# Mutating a minibinder against the flagellar export protein FliJ

The target is the flagellar export protein FliJ from Hyphomicrobiales.

Target sequence: MRRRLDALIRIGRLQTLMHDVRRVQLNALDRMQAELNDDLRVVFDALEAEGLAYGAQAGLAARRIRVLQLKLDQLAREQESARRGALVQGTRAKLAELAIEAAALANRRSSERKELAEIIERALARGASWT

Starting binder sequence: MSEEEEEKRDEEEDKIIDKMEFLVLLIAILALMQIKLKDSDDPKGKKKIKKLIKKAKKKFEKLFKEFIKLIKEEEEE

Backbone model:
Amino acid sequence: MRRRLDALIRIGRLQTLMHDVRRVQLNALDRMQAELNDDLRVVFDALEAEGLAYGAQAGLAARRIRVLQLKLDQLAREQESARRGALVQGTRAKLAELAIEAAALANRRSSERKELAEIIERALARGASWT
Amino acid sequence: MSEEEEEKRDEEEDKIIDKMEFLVLLIAILALMQIKLKDSDDPKGKKKIKKLIKKAKKKFEKLFKEFIKLIKEEEEE
């Protein structure tokens, strides 16, 4: 039925858009991770340049590193959650594509059967008048 | 099945799809806001946007399950 095919197409578009949104979110999280890793590198570089010989400065750097590592740990959990969500949405989008193809094929076969039945009816009608 | 019953079922399906379309738009807007708030010093705002996205995604999943249930009932007929 054409209404079901139209509904499946609308649902498929929604699943694709949801997948795209999750991809954008994951890309943003990956960028945040790169920024935090760069911040961590800057702290280590500053410690090497200034020397760790000064206890108060070493304590401040240690606290900064700990804060950055905690942020990275939280971000990793968010990335894993986003990655799982993107996989679910990608699978649903692919299943929607397969369902749309199956519905379109079934519709074509029904149309072909109807056309063949009409050809047979016309042939029988001509045969009946043949005598 | 009567023509009126078929029309009511089609209207129910359309209502669910309309709600799902609105929720996807809302989720996309909230995701863009979340990205823009990344550089702000507003941890409460960031947390609120995250909660709103989670809530909207849950509602979308509920509507999707409801739509699938309706499709299965149609196939059994």
């Amino acid at each position: 039925m054409r209404r079901r095919l139209d509904a499946l197409i609308r649902i498929g578009r929604l699943q694709t858009l949801m997948h795209d949104v999750r991809r954008v979110q994951l890309n943003a999280l990956d960028r945040m991770q790169a920024e935090l890793n760069d911040d961590l590198r800057v702290v280590f570089d500053a410690l090497e340049a200034e020397g760790l010989a000064y206890g108060a400065q070493a304590g401040l750097a240690a606290r900064r590193i700990r804060v950055l590592q905690l942020k990275l740990d939280q971000l990793a959990r968010e990335q894993e959650s986003a990655r799982r969500g993107a996989l679910v949405q990608g699978t649903r989008a692919k299943l929607a594509e397969l369902a749309i193809e199956a519905a379109a094929l079934a519709n074509r076969r029904s149309s072909e059967r109807k056309e063949l039945a009409e050809i047979i009816e016309r042939a029988l009608a001509r045969g009946a008048s043949w005598t | 099945m009567s023509e009126e019953e078929e029309e009511k079922r089609d209207e129910e399906e359309d209502k669910i799809i309309d709600k799902m379309e609105f929720l996807v738009l809302l989720i996309a807007i909230l995701a863009l806001m979340q990205i823009k708030l990344k550089d702000s010093d507003d941890p409460k705002g960031k947390k609120k946007i995250k909660k709103l996205i989670k809530k909207a995604k849950k509602k979308f999943e509920k509507l999707f399950k409801e739509f699938i249930k309706l499709i299965k009932e149609e196939e059994e007929e």

All structures and binding outcomes here are computed predictions, and none has been measured.

## p.Glu6Met and p.Ala31Gln

With p.Glu6Met and p.Ala31Gln in the binder's first helix, computed binding stays about level. Binder Glu6 only grazes target Met1, and methionine finds no lasting partner. Binder Ala31 rests against target Gln25, whereas the longer glutamine merely brushes Gln25 and Val21. The binder shifts, trading some nonpolar contacts for others, and the starting design remains the best design so far.

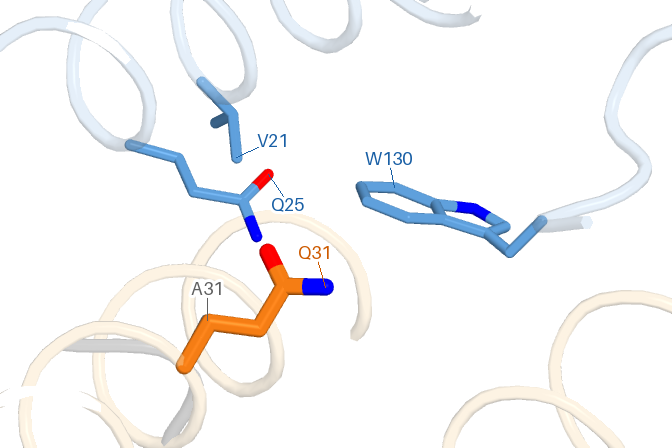
The p.Ala31Gln site near target Val21, Gln25 and Trp130, with the old binder laid onto the new pose, the old side chain gray, the new one orange and target residues blue. In every panel, a dashed line is a polar contact in that particular model; a bond that most other predictions lack is treated as absent in the text.

## p.Ala31Glu and p.Phe64Asp

Pairing p.Ala31Glu with p.Phe64Asp also makes little difference to computed binding. Binder Glu31 forms a salt bridge, a pairing of opposite charges, with target Arg22. In the binder's second helix, Asp64 gives up the phenylalanine's packing against target Arg92. Gain and loss may cancel, though the binder also shifts again. Neither mutation is kept.

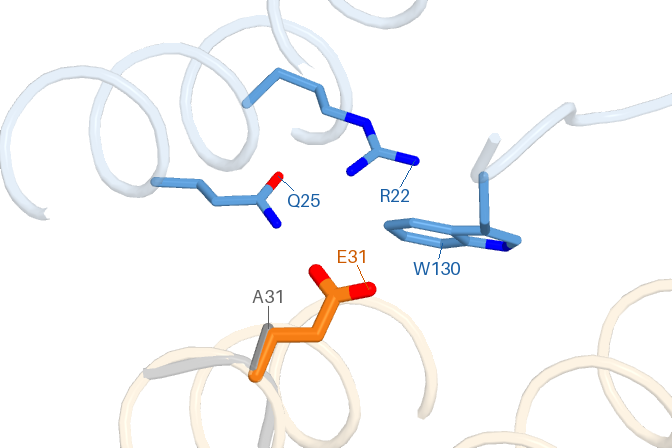
The p.Ala31Glu site with target Arg22, Gln25 and Trp130, the old binder laid onto the new pose.

## p.Ile27Val

Computed binding goes down sharply with p.Ile27Val. Binder Ile27, in the first helix, lies against target Met18, and valine is similarly branched but one carbon shorter. That reach may matter, but the variant cannot be placed reliably on the target, so the explanation is tentative. Isoleucine stays.

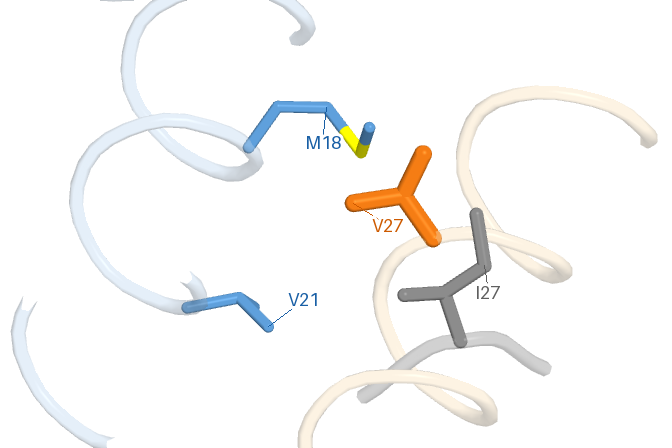
The p.Ile27Val site with target Met18 and Val21, the variant laid onto the earlier design's pose.

## p.Glu21Ser

The mutation p.Glu21Ser sends computed binding far down. Binder Glu21 does two jobs in the first helix: its charged tip pairs with target Arg10, and its stem leans on target Leu14. Short, neutral serine is probably suited to neither, although this variant yields no trustworthy arrangement to inspect. It is set aside.

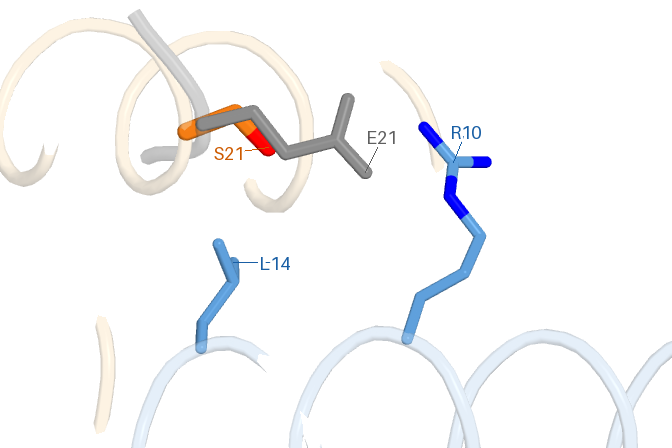
The p.Glu21Ser site with target Arg10 and Leu14.

## p.Phe64Trp and p.Glu75Ala

When p.Phe64Trp joins p.Glu75Ala, computed binding goes down. The larger ring at binder position 64 extends its contacts from target Arg92 to Ile11, Gln15 and Leu124. However, binder Ala75 cannot keep the glutamate's salt bridge to target Arg4, and binder Met20 and Ile27 lose their packing on target Ile11 and Met18. These losses may outweigh the ring's wider reach. The starting design stays ahead.

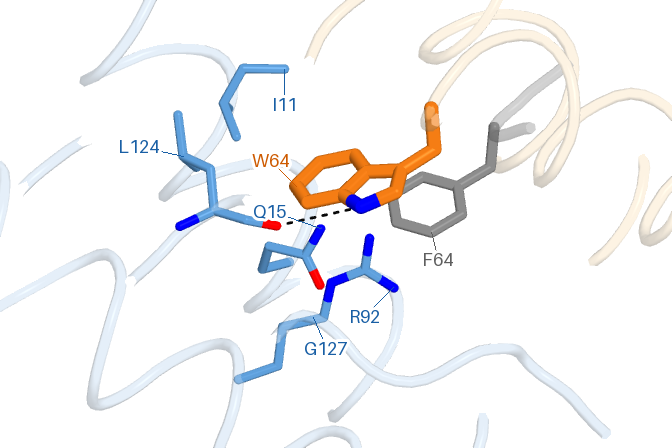
The p.Phe64Trp site with target Ile11, Gln15, Arg92 and Leu124.

## p.Lys57Ile

With p.Lys57Ile, computed binding goes up. Binder Lys57, in the second helix, hydrogen-bonds to target Gln25 but holds its positive charge close to the equally positive target Arg22. Isoleucine still packs against that arginine and carries no charge. Relief from repulsion is the likely benefit, since the gain comes despite lost contacts with target Gln25 and Ala28. This variant becomes the best design so far.

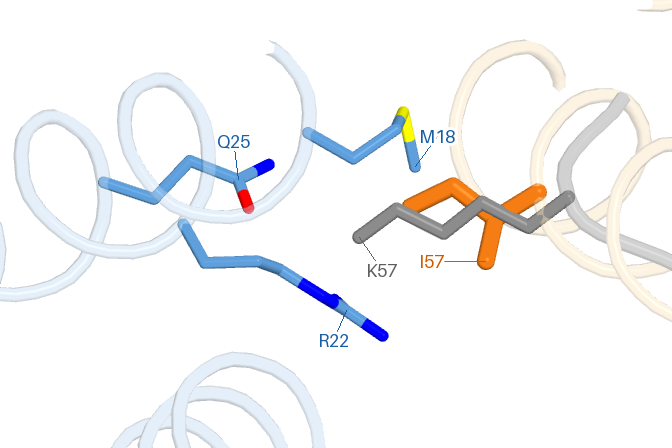
The p.Lys57Ile site with target Met18, Arg22 and Gln25.

## p.Glu21Asp and p.Glu61Asn

Computed binding goes down steeply under p.Glu21Asp and p.Glu61Asn. Binder Asp21 retains the contacts with target Arg10 and Leu14, but nearby binder Asp14 loses its own salt bridge to Arg10. Binder Asn61 still hydrogen-bonds to target Gln89, while the salt bridge to target Arg92 becomes a hydrogen bond. Weaker charge pairing at either arginine could be responsible, and both mutations are dropped.

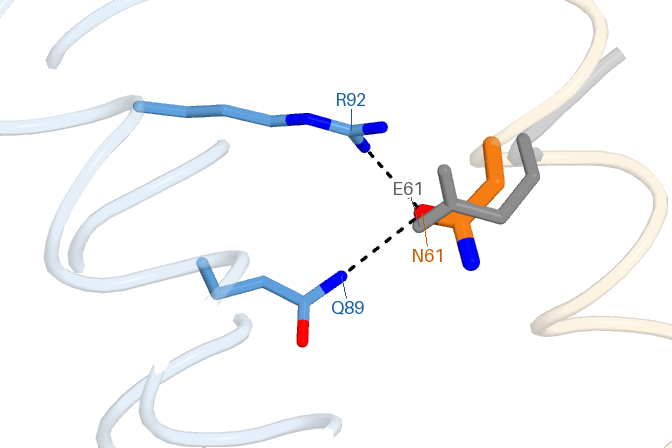
The p.Glu61Asn site with target Gln89 and Arg92.

## p.Glu21Lys

Reversing a charge with p.Glu21Lys drives computed binding a long way down. The binder's lysine still lies against target Leu14 but cannot pair with target Arg10. Binder Asp18 also loses its bridge to Arg10, and binder Ile17 comes away from target Ala7 and Ile11. Length alone is apparently insufficient here, so glutamate is retained.

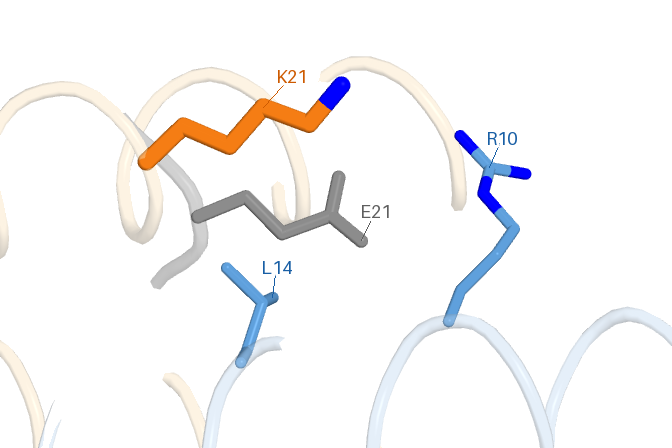
The p.Glu21Lys site with target Arg10 and Leu14.

## p.Ile57Leu

After p.Ile57Leu, computed binding is essentially unchanged. Leucine makes only glancing contact with target Met18 and Arg22, where the binder's isoleucine packs against Arg22. This suggests that being rid of the lysine matters more than an exact fit. The best design so far keeps Ile57.

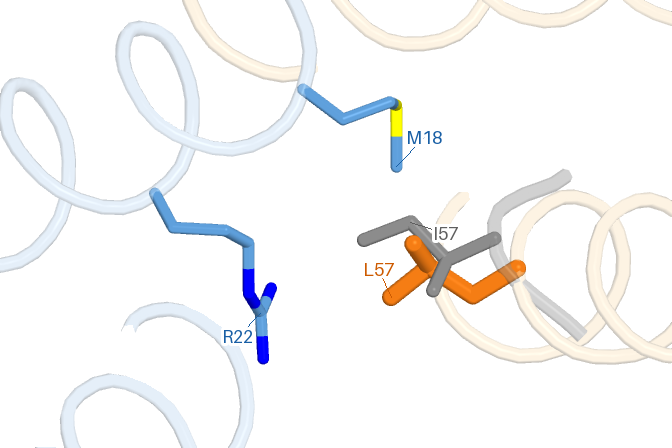
The p.Ile57Leu site with target Met18 and Arg22.

## p.Ile57Glu and p.Phe60Thr

Computed binding holds steady with p.Ile57Glu and p.Phe60Thr. Binder Glu57 replaces packing on target Arg22 with a salt bridge. One helical turn away, binder Thr60 loses the phenylalanine's contacts with target Leu14, Gln15 and Met18. The bridge may compensate for the ring, or the ring may contribute little. Neither mutation is carried forward.

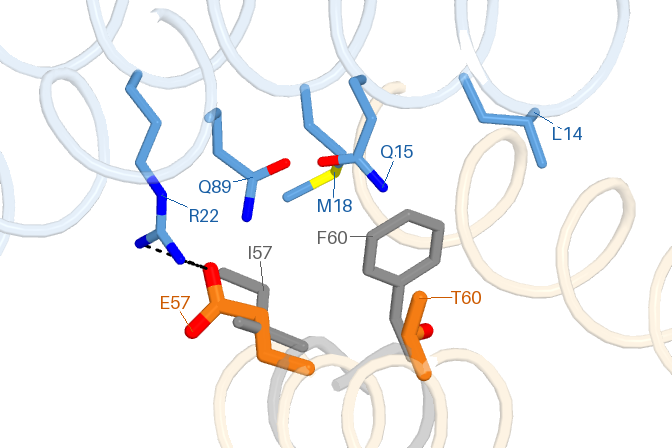
The p.Ile57Glu and p.Phe60Thr sites with target Leu14, Gln15, Met18 and Arg22.

## p.Ile17Leu

The swap p.Ile17Leu leaves computed binding about where it was. In the binder's first helix, both isomers sit against target Ala7, Arg10 and Ile11. This patch seems to accept either branching pattern in a greasy side chain of this size. Isoleucine remains.

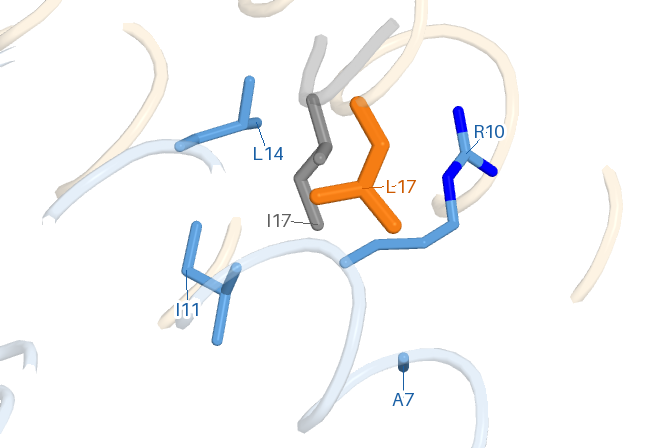
The p.Ile17Leu site with target Ala7, Arg10, Ile11 and Leu14.

## p.Glu21Asp and p.Ala28Ser

Combining p.Glu21Asp with p.Ala28Ser takes computed binding well down, a large loss. Binder position 28 only skims target Val21 as either residue. Binder Asp21 again keeps its partners, and binder Asp14 again loses its bridge to target Arg10. The repeat suggests that the shorter acid disturbs the charges around that arginine, though p.Glu21Asp is never tested alone. The variant is discarded.

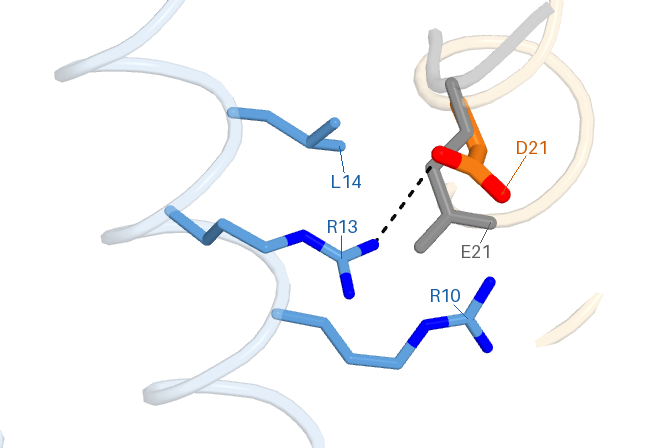
The p.Glu21Asp site with target Arg10, Arg13 and Leu14.

## p.Asp10Glu

Computed binding scarcely moves with p.Asp10Glu. In the best design so far, binder Asp10 only just reaches target Arg3, while the longer glutamate packs against it and forms a salt bridge. The pair lies at the end of the interface, where competition from water may limit its value. The mutation is not adopted.

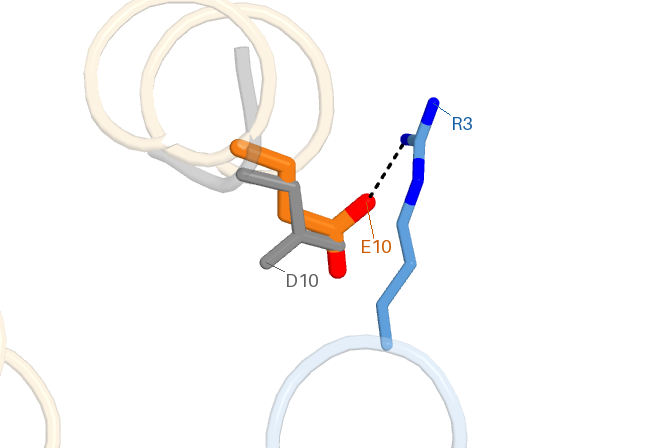
The p.Asp10Glu site with target Arg3.

## p.Asp14Glu and p.Ile53Ala

Together, p.Asp14Glu and p.Ile53Ala give much the same computed binding. Binder Glu14 preserves the salt bridge to target Arg10, so either acid seems to serve here. In the second helix, binder Ala53 gives up only a faint contact with target Gln25. The best design so far is unchanged.

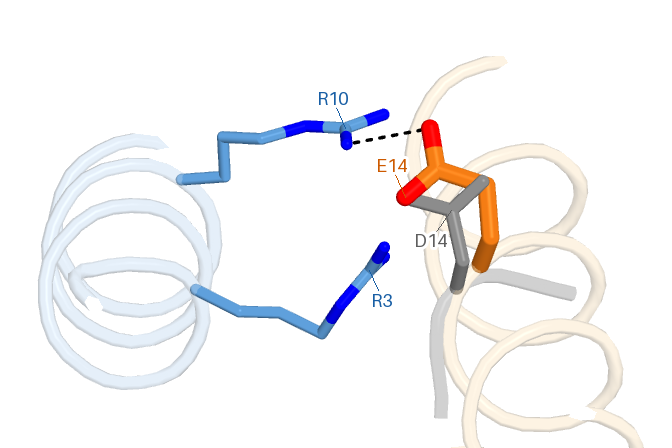
The p.Asp14Glu site with target Arg3 and Arg10.

## p.Phe60Asn and p.Glu61Asp

Computed binding goes up with p.Phe60Asn and p.Glu61Asp. Binder Asn60 just brushes target Met18, abandoning the ring's packing on Leu14, Gln15 and Met18. Binder Asp61 keeps the salt bridge to target Arg92 but loses the hydrogen bond to Gln89. Elsewhere, binder Phe64 gains contact with target Gln15, and binder Ile35 with target Ala28.

Smaller side chains may let the helices settle differently, but the contacts do not clearly explain the gain, and neither mutation can be credited alone. Both join Ile57 in the best design so far.

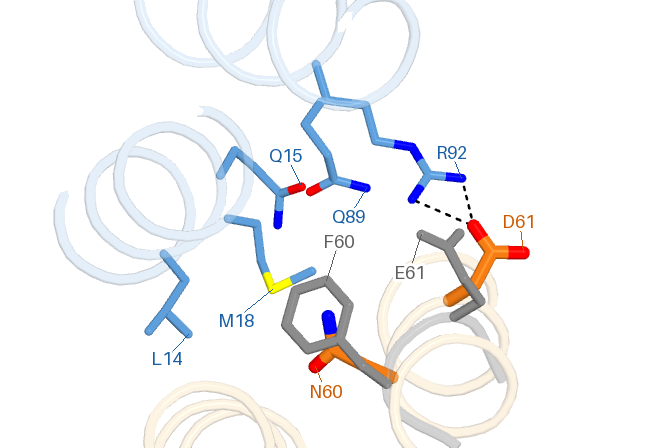
The p.Phe60Asn and p.Glu61Asp sites with target Leu14, Gln15, Met18, Gln89 and Arg92.

## p.Phe67Ile

No real change in computed binding follows p.Phe67Ile. Binder Phe67, in the second helix, covers target Ala7, Leu8 and Ile11. Isoleucine reaches only Ile11, and binder Met20 loses its contact with that residue. A smaller nonpolar side chain appears sufficient, but with no gain, phenylalanine stays.

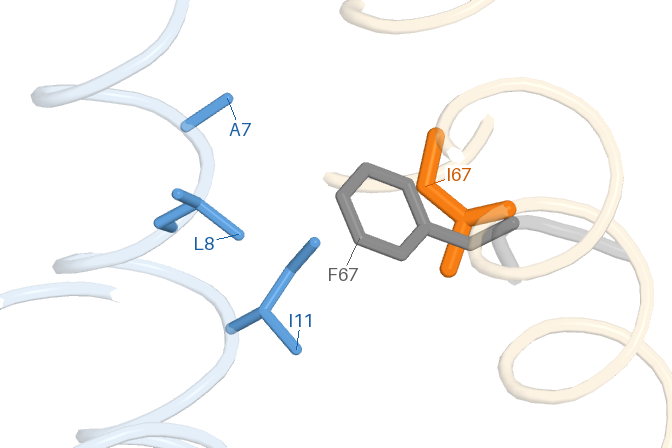
The p.Phe67Ile site with target Ala7, Leu8 and Ile11.

## p.Asp10Trp and p.Asp14Glu

With p.Asp10Trp and p.Asp14Glu, computed binding is again comparable. In the best design so far, binder Asp10 now forms a salt bridge with target Arg3. Tryptophan instead lies against target Arg3 and Arg4, while binder Glu7 takes over the bridge, perhaps making up for the lost acid. Binder Glu14 still pairs with target Arg10. Neither mutation is kept.

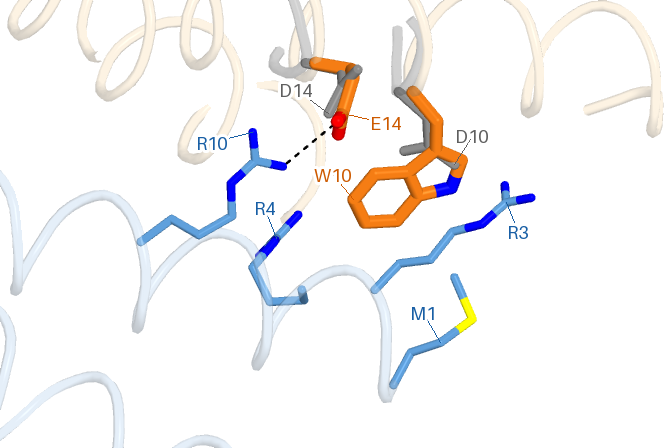
The p.Asp10Trp and p.Asp14Glu sites with target Met1, Arg3, Arg4 and Arg10.

## p.Phe64Trp

On its own, p.Phe64Trp leaves computed binding roughly the same. Both binder rings pack against target Ile11, Gln15 and Arg92, so the extra bulk finds no new partner. This hints that p.Glu75Ala contributed to the earlier paired loss, although the surrounding design has since changed. Phenylalanine is retained.

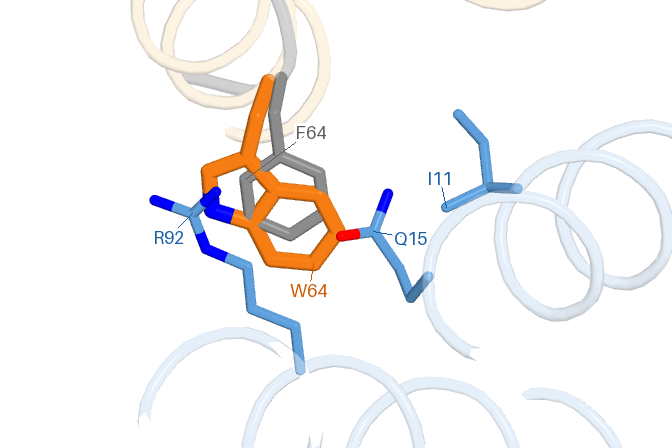
The p.Phe64Trp site with target Ile11, Gln15 and Arg92.

## p.Lys54Asn

Computed binding is little affected by p.Lys54Asn. Neither side chain at this position in the binder's second helix makes lasting contact with the target, although binder Ile57 slips off target Arg22. Removing a positive charge seems to bring nothing when it has no close target neighbor. The mutation is left out.

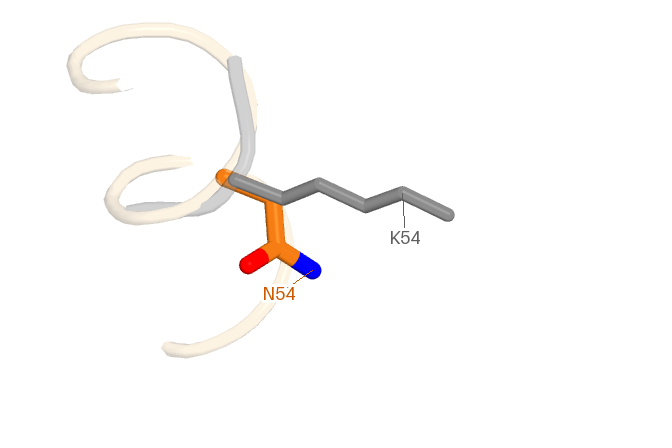
The p.Lys54Asn site, with no target residue close enough to be drawn.

## The final design

The best design overall carries p.Lys57Ile, p.Phe60Asn and p.Glu61Asp. Its computed binding is far above that of the starting design, and its interface is predicted with confidence.

Final binder sequence: MSEEEEEKRDEEEDKIIDKMEFLVLLIAILALMQIKLKDSDDPKGKKKIKKLIKKAIKKNDKLFKEFIKLIKEEEEE

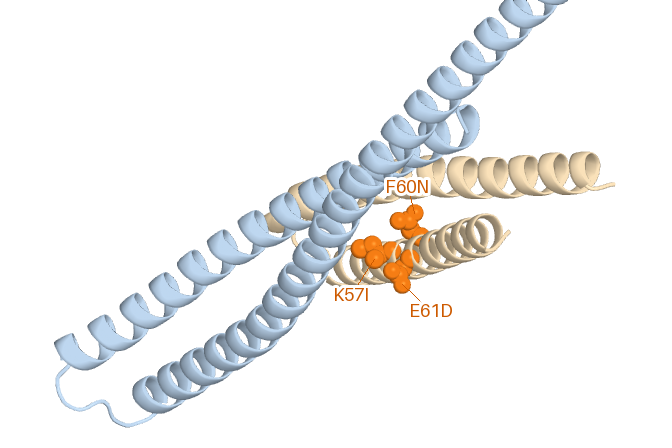
The whole final complex, with the target pale blue, the binder pale orange and the side chains that differ from the start as orange spheres.

## What the predictions favor against FliJ

The predictions favor acids facing the target's arginines. Binder Asp14, Asp18 and Glu21 gather around target Arg10, and glutamate is the preferred residue at binder position 21. Serine and lysine there sharply lower computed binding, as do both variants containing aspartate. Binder position 14 takes either acid, and position 10, near target Arg3, is more permissive still. Binder Asp61 pairs with target Arg92, and a complementary bridge joins binder Lys50 to target Glu78.

They also favor nonpolar side chains along the target's stripe of Ala7, Leu8, Ile11, Leu14, Leu17 and Met18, covered by binder Ile17, Met20, Val24, Ile27, Phe64 and Phe67. Binder position 17 accepts leucine, 64 tryptophan and 67 isoleucine, but position 27 should keep its isoleucine over the shorter valine.

Opposite target Arg22, the models prefer isoleucine or leucine at binder position 57 to a positively charged lysine. Next to it, binder Asn60 with Asp61 is favored as a pair over the bulkier originals. The main things to avoid are positive charge beside target Arg10 or Arg22 and shortening binder Glu21 or Ile27. Extra bulk or another salt bridge at the rim does not by itself promise better predicted binding.